# Designing a minibinder against catabolic 3-dehydroquinase 1

The target is catabolic 3-dehydroquinase 1 from Fusarium vanettenii.

Target sequence: MGHSVLLINGPNLNLLGTREPHIYGHTTLKDLEESCKEHAQSLGAELQSFQSNAEGTIIDRIHEARGKIDVIIINPAGYTHTSVAIRDALAGVDIPFIELHISNTHTREKFRHHSYLSDKAAAVIMGFGVDGYKYAVDYAVRNL

Starting binder sequence: MSEKQIEYIRELAEQVLATTKEMLGPGASYERYREVFAALFGELVMDEEEFELALEFFDEMMS

Predicted structure:
């Protein structure tokens, strides 16, 4: 196998799962990243994870993936609806990518209905909560 | 919704607003800040009541 996957999480996803544990549970971004790495390993692949609030830093990481990463999984958070630059970076490195959202963006405000990434993505996964991450890893390793 | 849950959403909204302002810089419209705030916050919670509360806090903080 030997597949190499890069998981990118955009702005504020570092705050995921920081609510009170005794009331709501506890899946933090670190727990999720670890779960994704374990799932990829179970399928014979390696997964690296990256999170940033800064557009330019995300772009630099995408560029660094060229020639090294086989598949990108990206939850771009608010940059989904605002960043032509991230779209261009993804198109420029010629790596297939999956666009991922925890929520179903079509159930929210009209602003969230448009994605700068979706017309270039190999797949879009949304509305499955944090479980969507595992589904994206599974698809990336098996099909891309 | 409990008072602890409400205060958690308020604190989270404060952090998301800070990120929104960093992303957009000064001088964006109220509507633009609100759109980006909503997009960011919507990835942190699945509960519509919590999401609507966050928008109320946004409106309070920006008024």
């Amino acid at each position: 196998m030997g597949h190499s996957v890069l998981l990118i999480n955009g702005p504020n996803l570092n705050l995921l799962g920081t609510r009170e544990p005794h009331i709501y549970g506890h899946t933090t971004l670190k727990d999720l990243e670890e779960s994704c790495k374990e799932h990829a390993q179970s399928l014979g692949a390696e997964l690296q994870s990256f999170q940033s609030n800064a557009e330019g830093t995300i772009i630099d990481r995408i560029h660094e993936a060229r020639g090294k990463i086989d598949v990108i999984i990206i939850n771009p958070a608010g940059y989904t609806h605002t960043s032509v630059a991230i779209r261009d970076a993804l198109a420029g490195v010629d790596i297939p990518f999956i666009e991922l959202h925890i929520s179903n963006t079509h159930t929210r405000e009209k602003f969230r209905h448009h994605s700068y990434l979706s017309d270039k993505a190999a797949a879009v996964i949304m509305g499955f909560g944090v479980d969507g991450y595992k589904y994206a890893v599974d698809y990336a390793v098996r099909n891309l | 919704m409990s008072e602890k849950q409400i205060e958690y959403i308020r604190e989270l909204a404060e952090q998301v607003l800070a990120t929104t302002k960093e992303m957009l810089g000064p001088g964006a419209s109220y509507e633009r800040y609100r759109e980006v705030f909503a997009a960011l916050f919507g990835e942190l919670v699945m509960d519509e009541e919590e999401f609507e509360l966050a928008l109320e806090f946004f409106d309070e903080m920006m008024s």

All structures and outcomes here come from computer predictions, and none has been checked by experiment.

## 1. Q5R

What does an arginine do in the binder's first helix? Q5R brings a large predicted gain. The glutamine rested against the target's Y24, whereas the arginine forms a salt bridge with the target's E20. Pairing opposite charges at this loop plausibly helps, although contacts also shift elsewhere: binder V36 meets target F111, and binder M46 leaves target G129. This design becomes the parent, the one on which further substitutions are made.

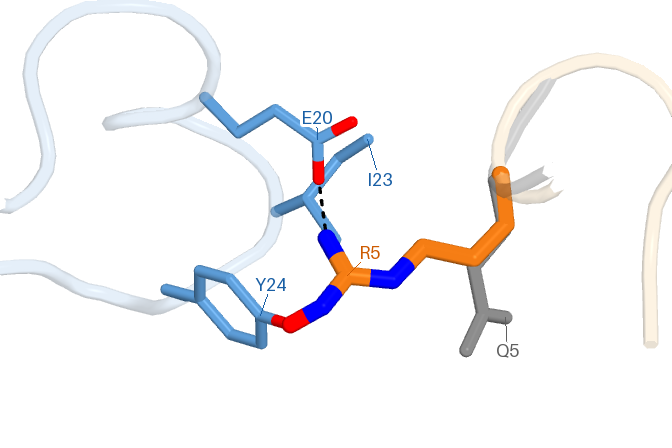
Q5R near target E20, I23 and Y24, with the old side chain in gray, the new one in orange and target residues in blue. In every panel, a dashed line is a polar contact in that particular model; some don't hold up in repeat predictions, and the text doesn't count them.

## 2. E48S and L55F

How does the third helix take E48S together with L55F? The pair scores far below the parent. Binder E48 had a salt bridge with target R108, which the short, neutral serine hardly reaches. The phenylalanine settles against target E109, but binder V36 and A39 lose their hold on target F111 and R112. The missing charge pair is a likely cost, though this step cannot separate the two substitutions.

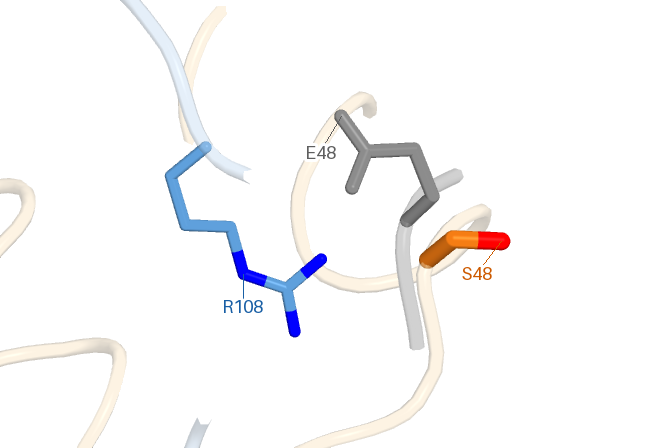
E48S beside target R108.

## 3. E35W and L55S

Suppose E35W enlarges a side chain in the second helix while L55S shrinks one in the third: what follows? The result is a large predicted loss, with no reliable placement of the binder. In the parent, E35 lies against target F111, and L55 only grazes target E109. Tryptophan may be too bulky beside F111, or serine may weaken the binder's own helix packing.

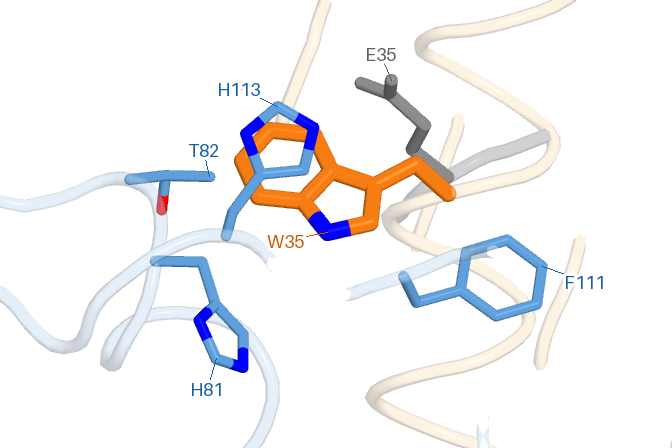
E35W among target H81, T82, F111 and H113.

## 4. E43Q

Can an amide stand in for an acid in the second helix? E43Q is predicted to destabilize the complex severely. Binder E43 hydrogen-bonds to the target's N75 and S103 and to the backbone of I102 and S103, and it forms a salt bridge with R112. Glutamine keeps much of this network but loses the salt bridge and the bond to the S103 backbone. Since the two side chains are nearly the same size, the site appears to need a carboxylate, which is charged and accepts hydrogen bonds through both oxygens.

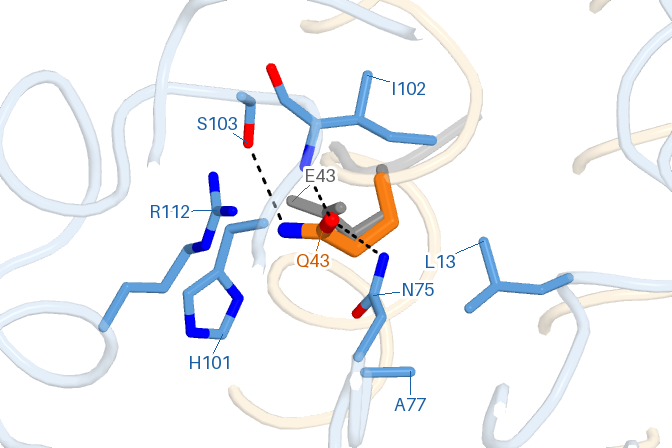
E43Q with target N75, H101, I102, S103 and R112.

## 5. L44F

Is there room for an aromatic ring one position along? L44F is predicted to diminish binding sharply, and the binder no longer docks convincingly. The parent's leucine nestles against target N12, L13, L15 and L16. Phenylalanine is also hydrophobic, so the likely trouble is shape: a broad, rigid ring may not fit where leucine does.

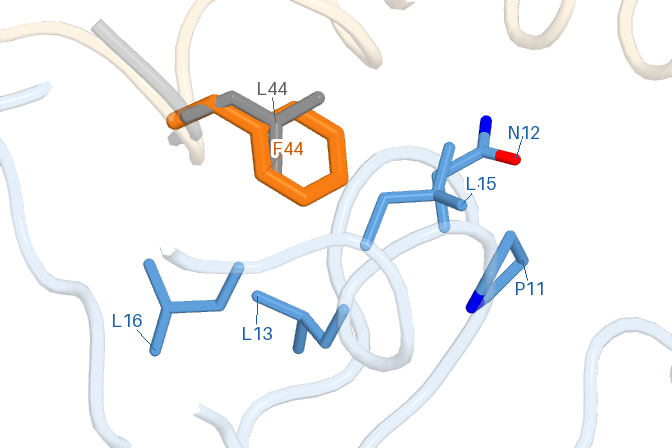
L44F beside target P11, N12, L13, L15 and L16.

## 6. R5N and E43Q

What happens when R5N accompanies E43Q? Together they score far below the parent. Asparagine gives up the salt bridge to target E20 and hydrogen-bonds to target R19, while Q43 again lacks the bridge to target R112. E43Q was very costly alone, so this tells us little about the asparagine.

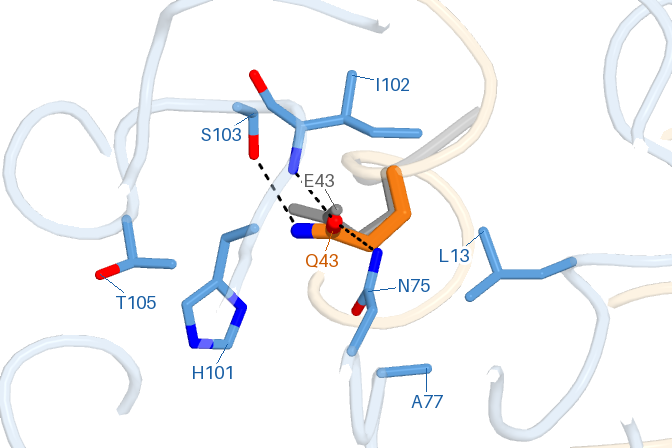
E43Q with target N75, H101, I102 and S103.

## 7. R5E

And if the charge at binder position 5 is reversed? R5E gives a predicted loss. The glutamate lies against target Y24 and hydrogen-bonds to it, but the salt bridge with target E20 is gone, as is the touch of binder Y8 on E20. In this parent, an added hydrogen bond does not seem to repay swapping an attractive charge for a repulsive one.

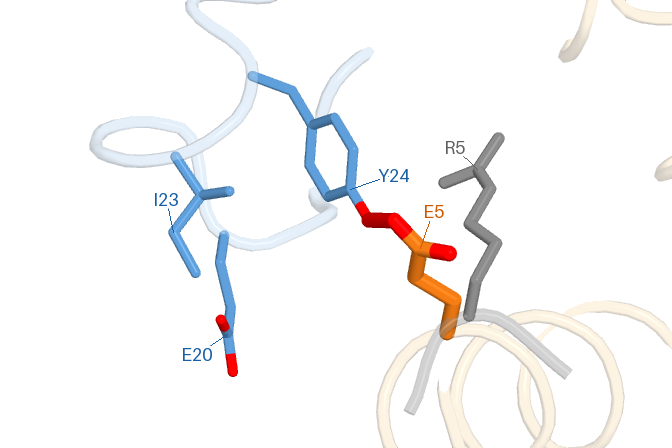
R5E near target E20, I23 and Y24.

## 8. L44V

Would a smaller side chain suit binder position 44? L44V scores far below the parent and leaves the binding mode uncertain. Valine is probably too short to reach into the patch around target L13, L15 and L16, and it is less comfortable in a helix. With both a larger and a smaller residue faring poorly, leucine's particular shape seems to matter.

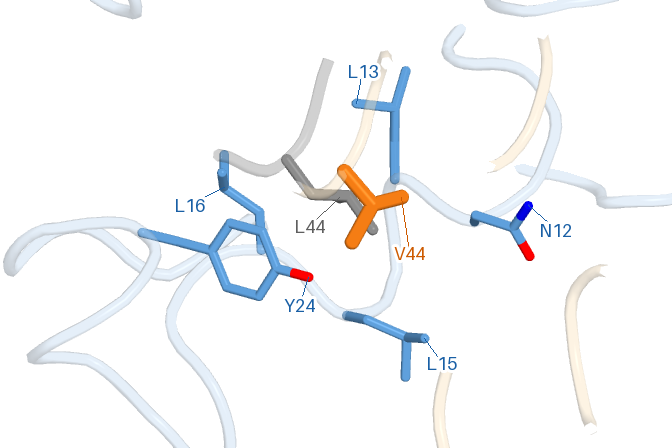
L44V beside target N12, L13, L15 and L16.

## 9. Q15G and E35K

What comes of Q15G in the first helix with E35K in the second? A large predicted loss follows, and the complex has no dependable arrangement. Binder Q15 lay against target L15, and binder E35 against target F111. Glycine removes a side chain and tends to loosen a helix, while lysine brings positive charge toward an arginine-bearing target loop. Either could be responsible.

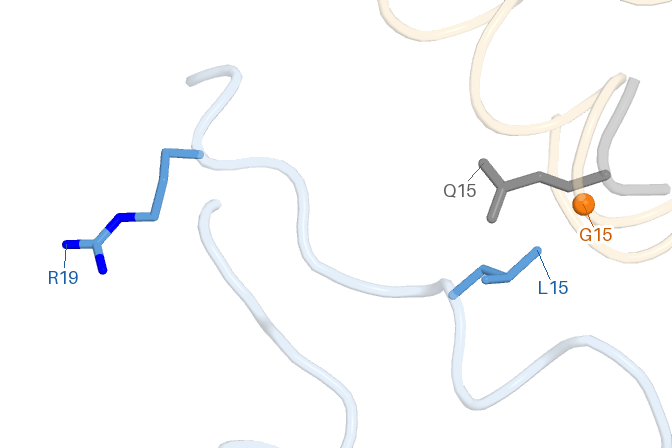
Q15G near target L15 and R19.

## 10. K4Y and D47W

Can the binder carry two new aromatics, K4Y near its start and D47W in the loop after the second helix? They are predicted to destabilize the complex greatly, leaving no trustworthy docked structure. Neither original residue holds a consistent contact with the target in this parent, so the contacts do not explain the outcome. A residue can evidently matter without touching the target, perhaps by shaping the binder itself.

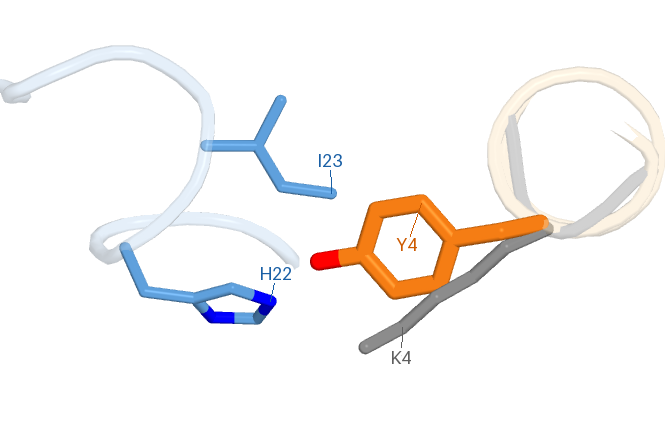
K4Y near target H22 and I23, with the variant laid onto the parent's pose.

## 11. G42D and M46H

How do G42D, late in the second helix, and M46H, in the following loop, fare together? They are predicted to boost binding. Glycine only skimmed the target's S103, R108 and R112, whereas aspartate hydrogen-bonds to S103 and forms salt bridges with both arginines. Histidine largely gives up the methionine's packing against target I102 and S103. An acid facing this basic loop is the natural explanation, though the aspartate is not tested alone. Both substitutions pass into the new parent.

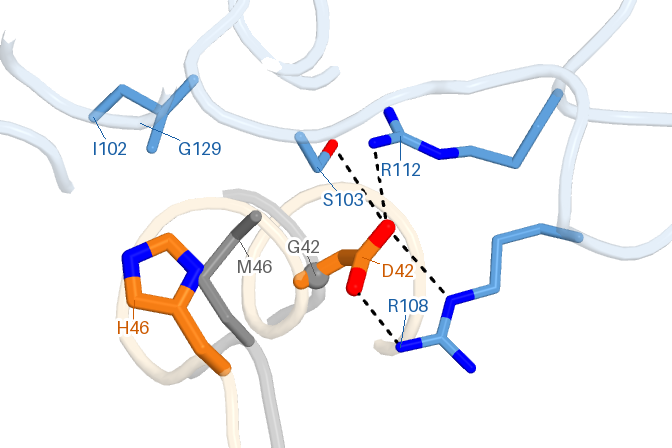
G42D and M46H with target I102, S103, R108, R112 and G129.

## 12. A39W and D42Q

What if the second helix takes A39W and D42Q? This variant scores far below the parent. Binder A39 sat against target R112, while the tryptophan lies against target T80, H81 and T105. Glutamine still touches target S103 and R108 but loses the aspartate's hydrogen bond and salt bridges. Crowding at 39, lost charge at 42, or both may outweigh the tryptophan's new packing.

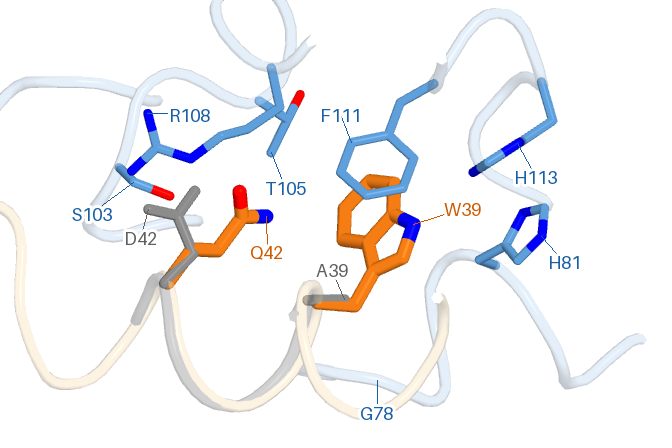
A39W and D42Q with target H81, S103, T105, R108 and F111.

## 13. R32K and E43A

What is the effect of R32K with E43A, both in the second helix? The predicted loss is large, and the binder finds no well-defined position. R32 only brushed target T82 and F111, and lysine keeps its charge. Alanine, however, can make none of E43's side-chain hydrogen bonds to target N75, I102 and S103. Given step 4, it is the likelier cause.

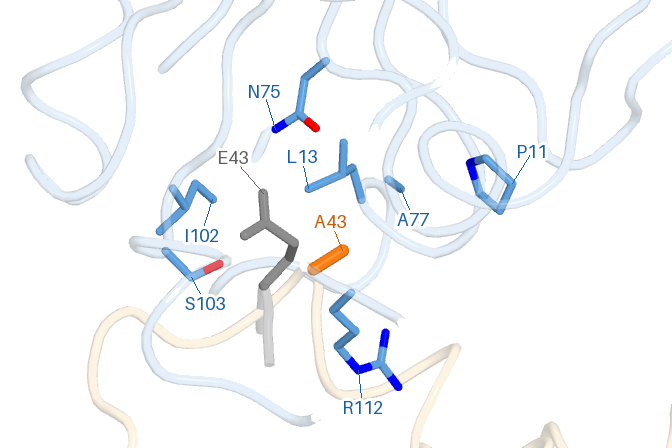
E43A with target N75, I102, S103 and R112.

## 14. K4E and M61L

Do K4E and M61L, at opposite ends of the binder, make a difference? The pair scores about level with the parent, which stays in place. Here K4 rests on target P21, and the glutamate touches it more lightly. Position 61 stays clear of the target with either side chain, so little changes at the interface.

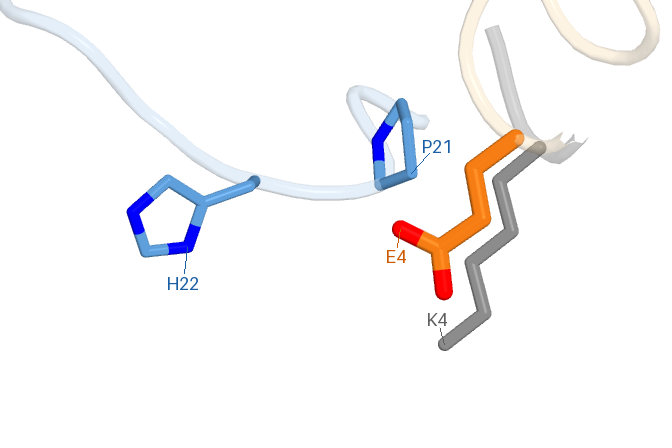
K4E near target P21 and H22.

## 15. K4E and Y30R

What about K4E with Y30R, in the second helix? Predicted binding is essentially unchanged, and the parent is retained. Glutamate lies against target P21 as lysine did, and neither residue at binder position 30 engages the target steadily. The charge at position 4 seems to matter little while its partner is a proline.

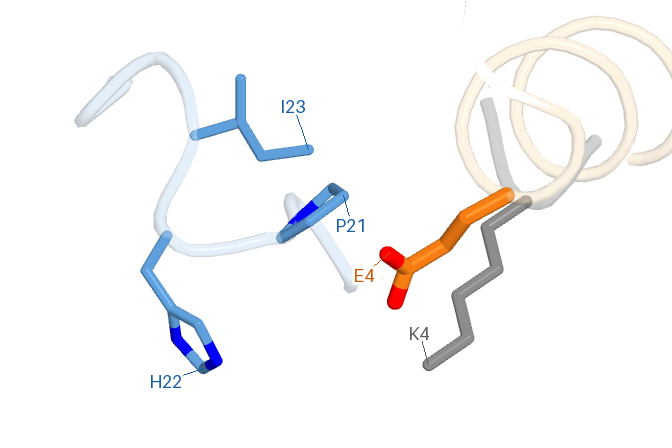
K4E near target P21, H22 and I23.

## 16. R5Q and E49A

What happens if R5Q restores the original glutamine while E49A trims a side chain in the third helix? The combination yields a predicted gain and becomes the parent. Position 5 lets go of target E20 and I23, and binder Y8 loses contacts with target T18 and E20. Position 49 has no lasting target contact before or after, but its neighbor E50 gains a salt bridge with target R19.

The contacts explain this only partly. Alanine may steady the helix or ease repulsion within a run of acidic residues, and in the new parent binder K4 pairs with target E20. The benefit of R5 in step 1 thus appears to depend on the rest of the design.

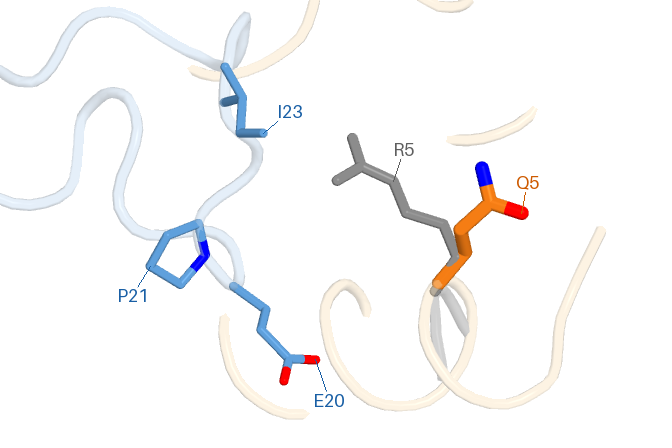
R5Q near target E20, P21 and I23.

## 17. A39E

How does another acid fare in the second helix? A39E is predicted to diminish binding greatly. The alanine fitted against target R112, but the glutamate makes no salt bridge there, instead lying against target H81 and hydrogen-bonding to it. Taken with the tryptophan variant, this suggests a tight spot where a longer side chain costs more than its new contacts return.

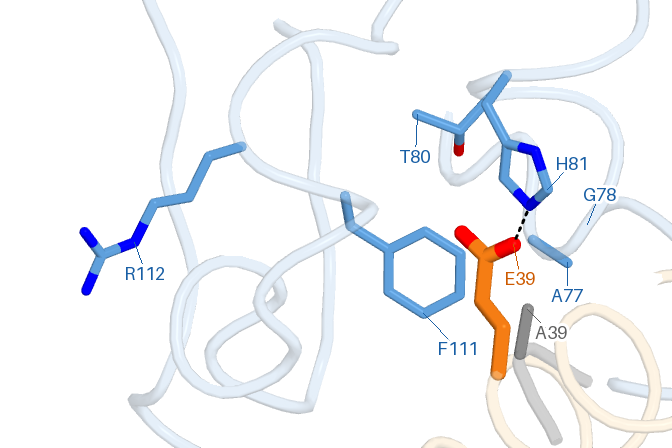
A39E with target G78, H81, F111 and R112.

## 18. K4E and H46M

What does K4E do in this parent, alongside H46M in the loop? The pair is predicted to destabilize the complex, and neither substitution is kept. K4 now has a salt bridge with target E20, and the glutamate loses touch with the target. Histidine and methionine at 46 both make only glancing contact with target I102. The broken bridge is the likelier cause, which would explain why K4E was tolerated when K4 had no charged partner, but H46M may contribute.

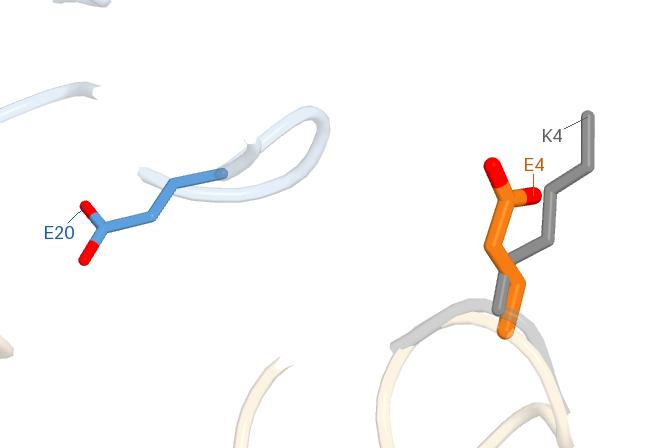
K4E near target E20.

## What this target wants

The best design comes from step 16 and scores far above the starting binder. With position 5 back to glutamine, it differs only by G42D, M46H and E49A.

Final binder sequence: MSEKQIEYIRELAEQVLATTKEMLGPGASYERYREVFAALFDELVHDEAEFELALEFFDEMMS

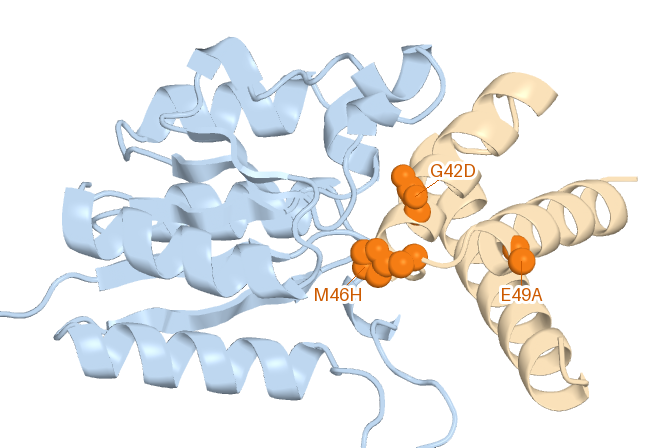
The final complex, with the target in pale blue, the binder in pale orange and side chains that differ from the start as orange spheres.

The predictions favor an interface centered on the binder's second helix. Position 43 needs glutamate, which hydrogen-bonds to target N75, I102 and S103 and pairs with R112. Position 44 favors leucine against target L15 and L16, and position 39 a small residue such as alanine. Aspartate at 42 and glutamate at 48 suit the target's basic loop around R108 and R112, though each was changed only alongside another residue.

At the edge, the predictions favor a positive side chain near target E20, from binder position 4 or 5, while binder E50 pairs with target R19. Binder L12, M23, V36, L40 and F51 supply further packing, and T19 hydrogen-bonds to target N12, but none of these was varied.

The predictions argue against removing the charge at 43, resizing 44, lengthening 39, or placing an acid where it breaks the pairing with target E20. They also counsel caution with bulky aromatics, since every variant that introduced one scored far below its parent.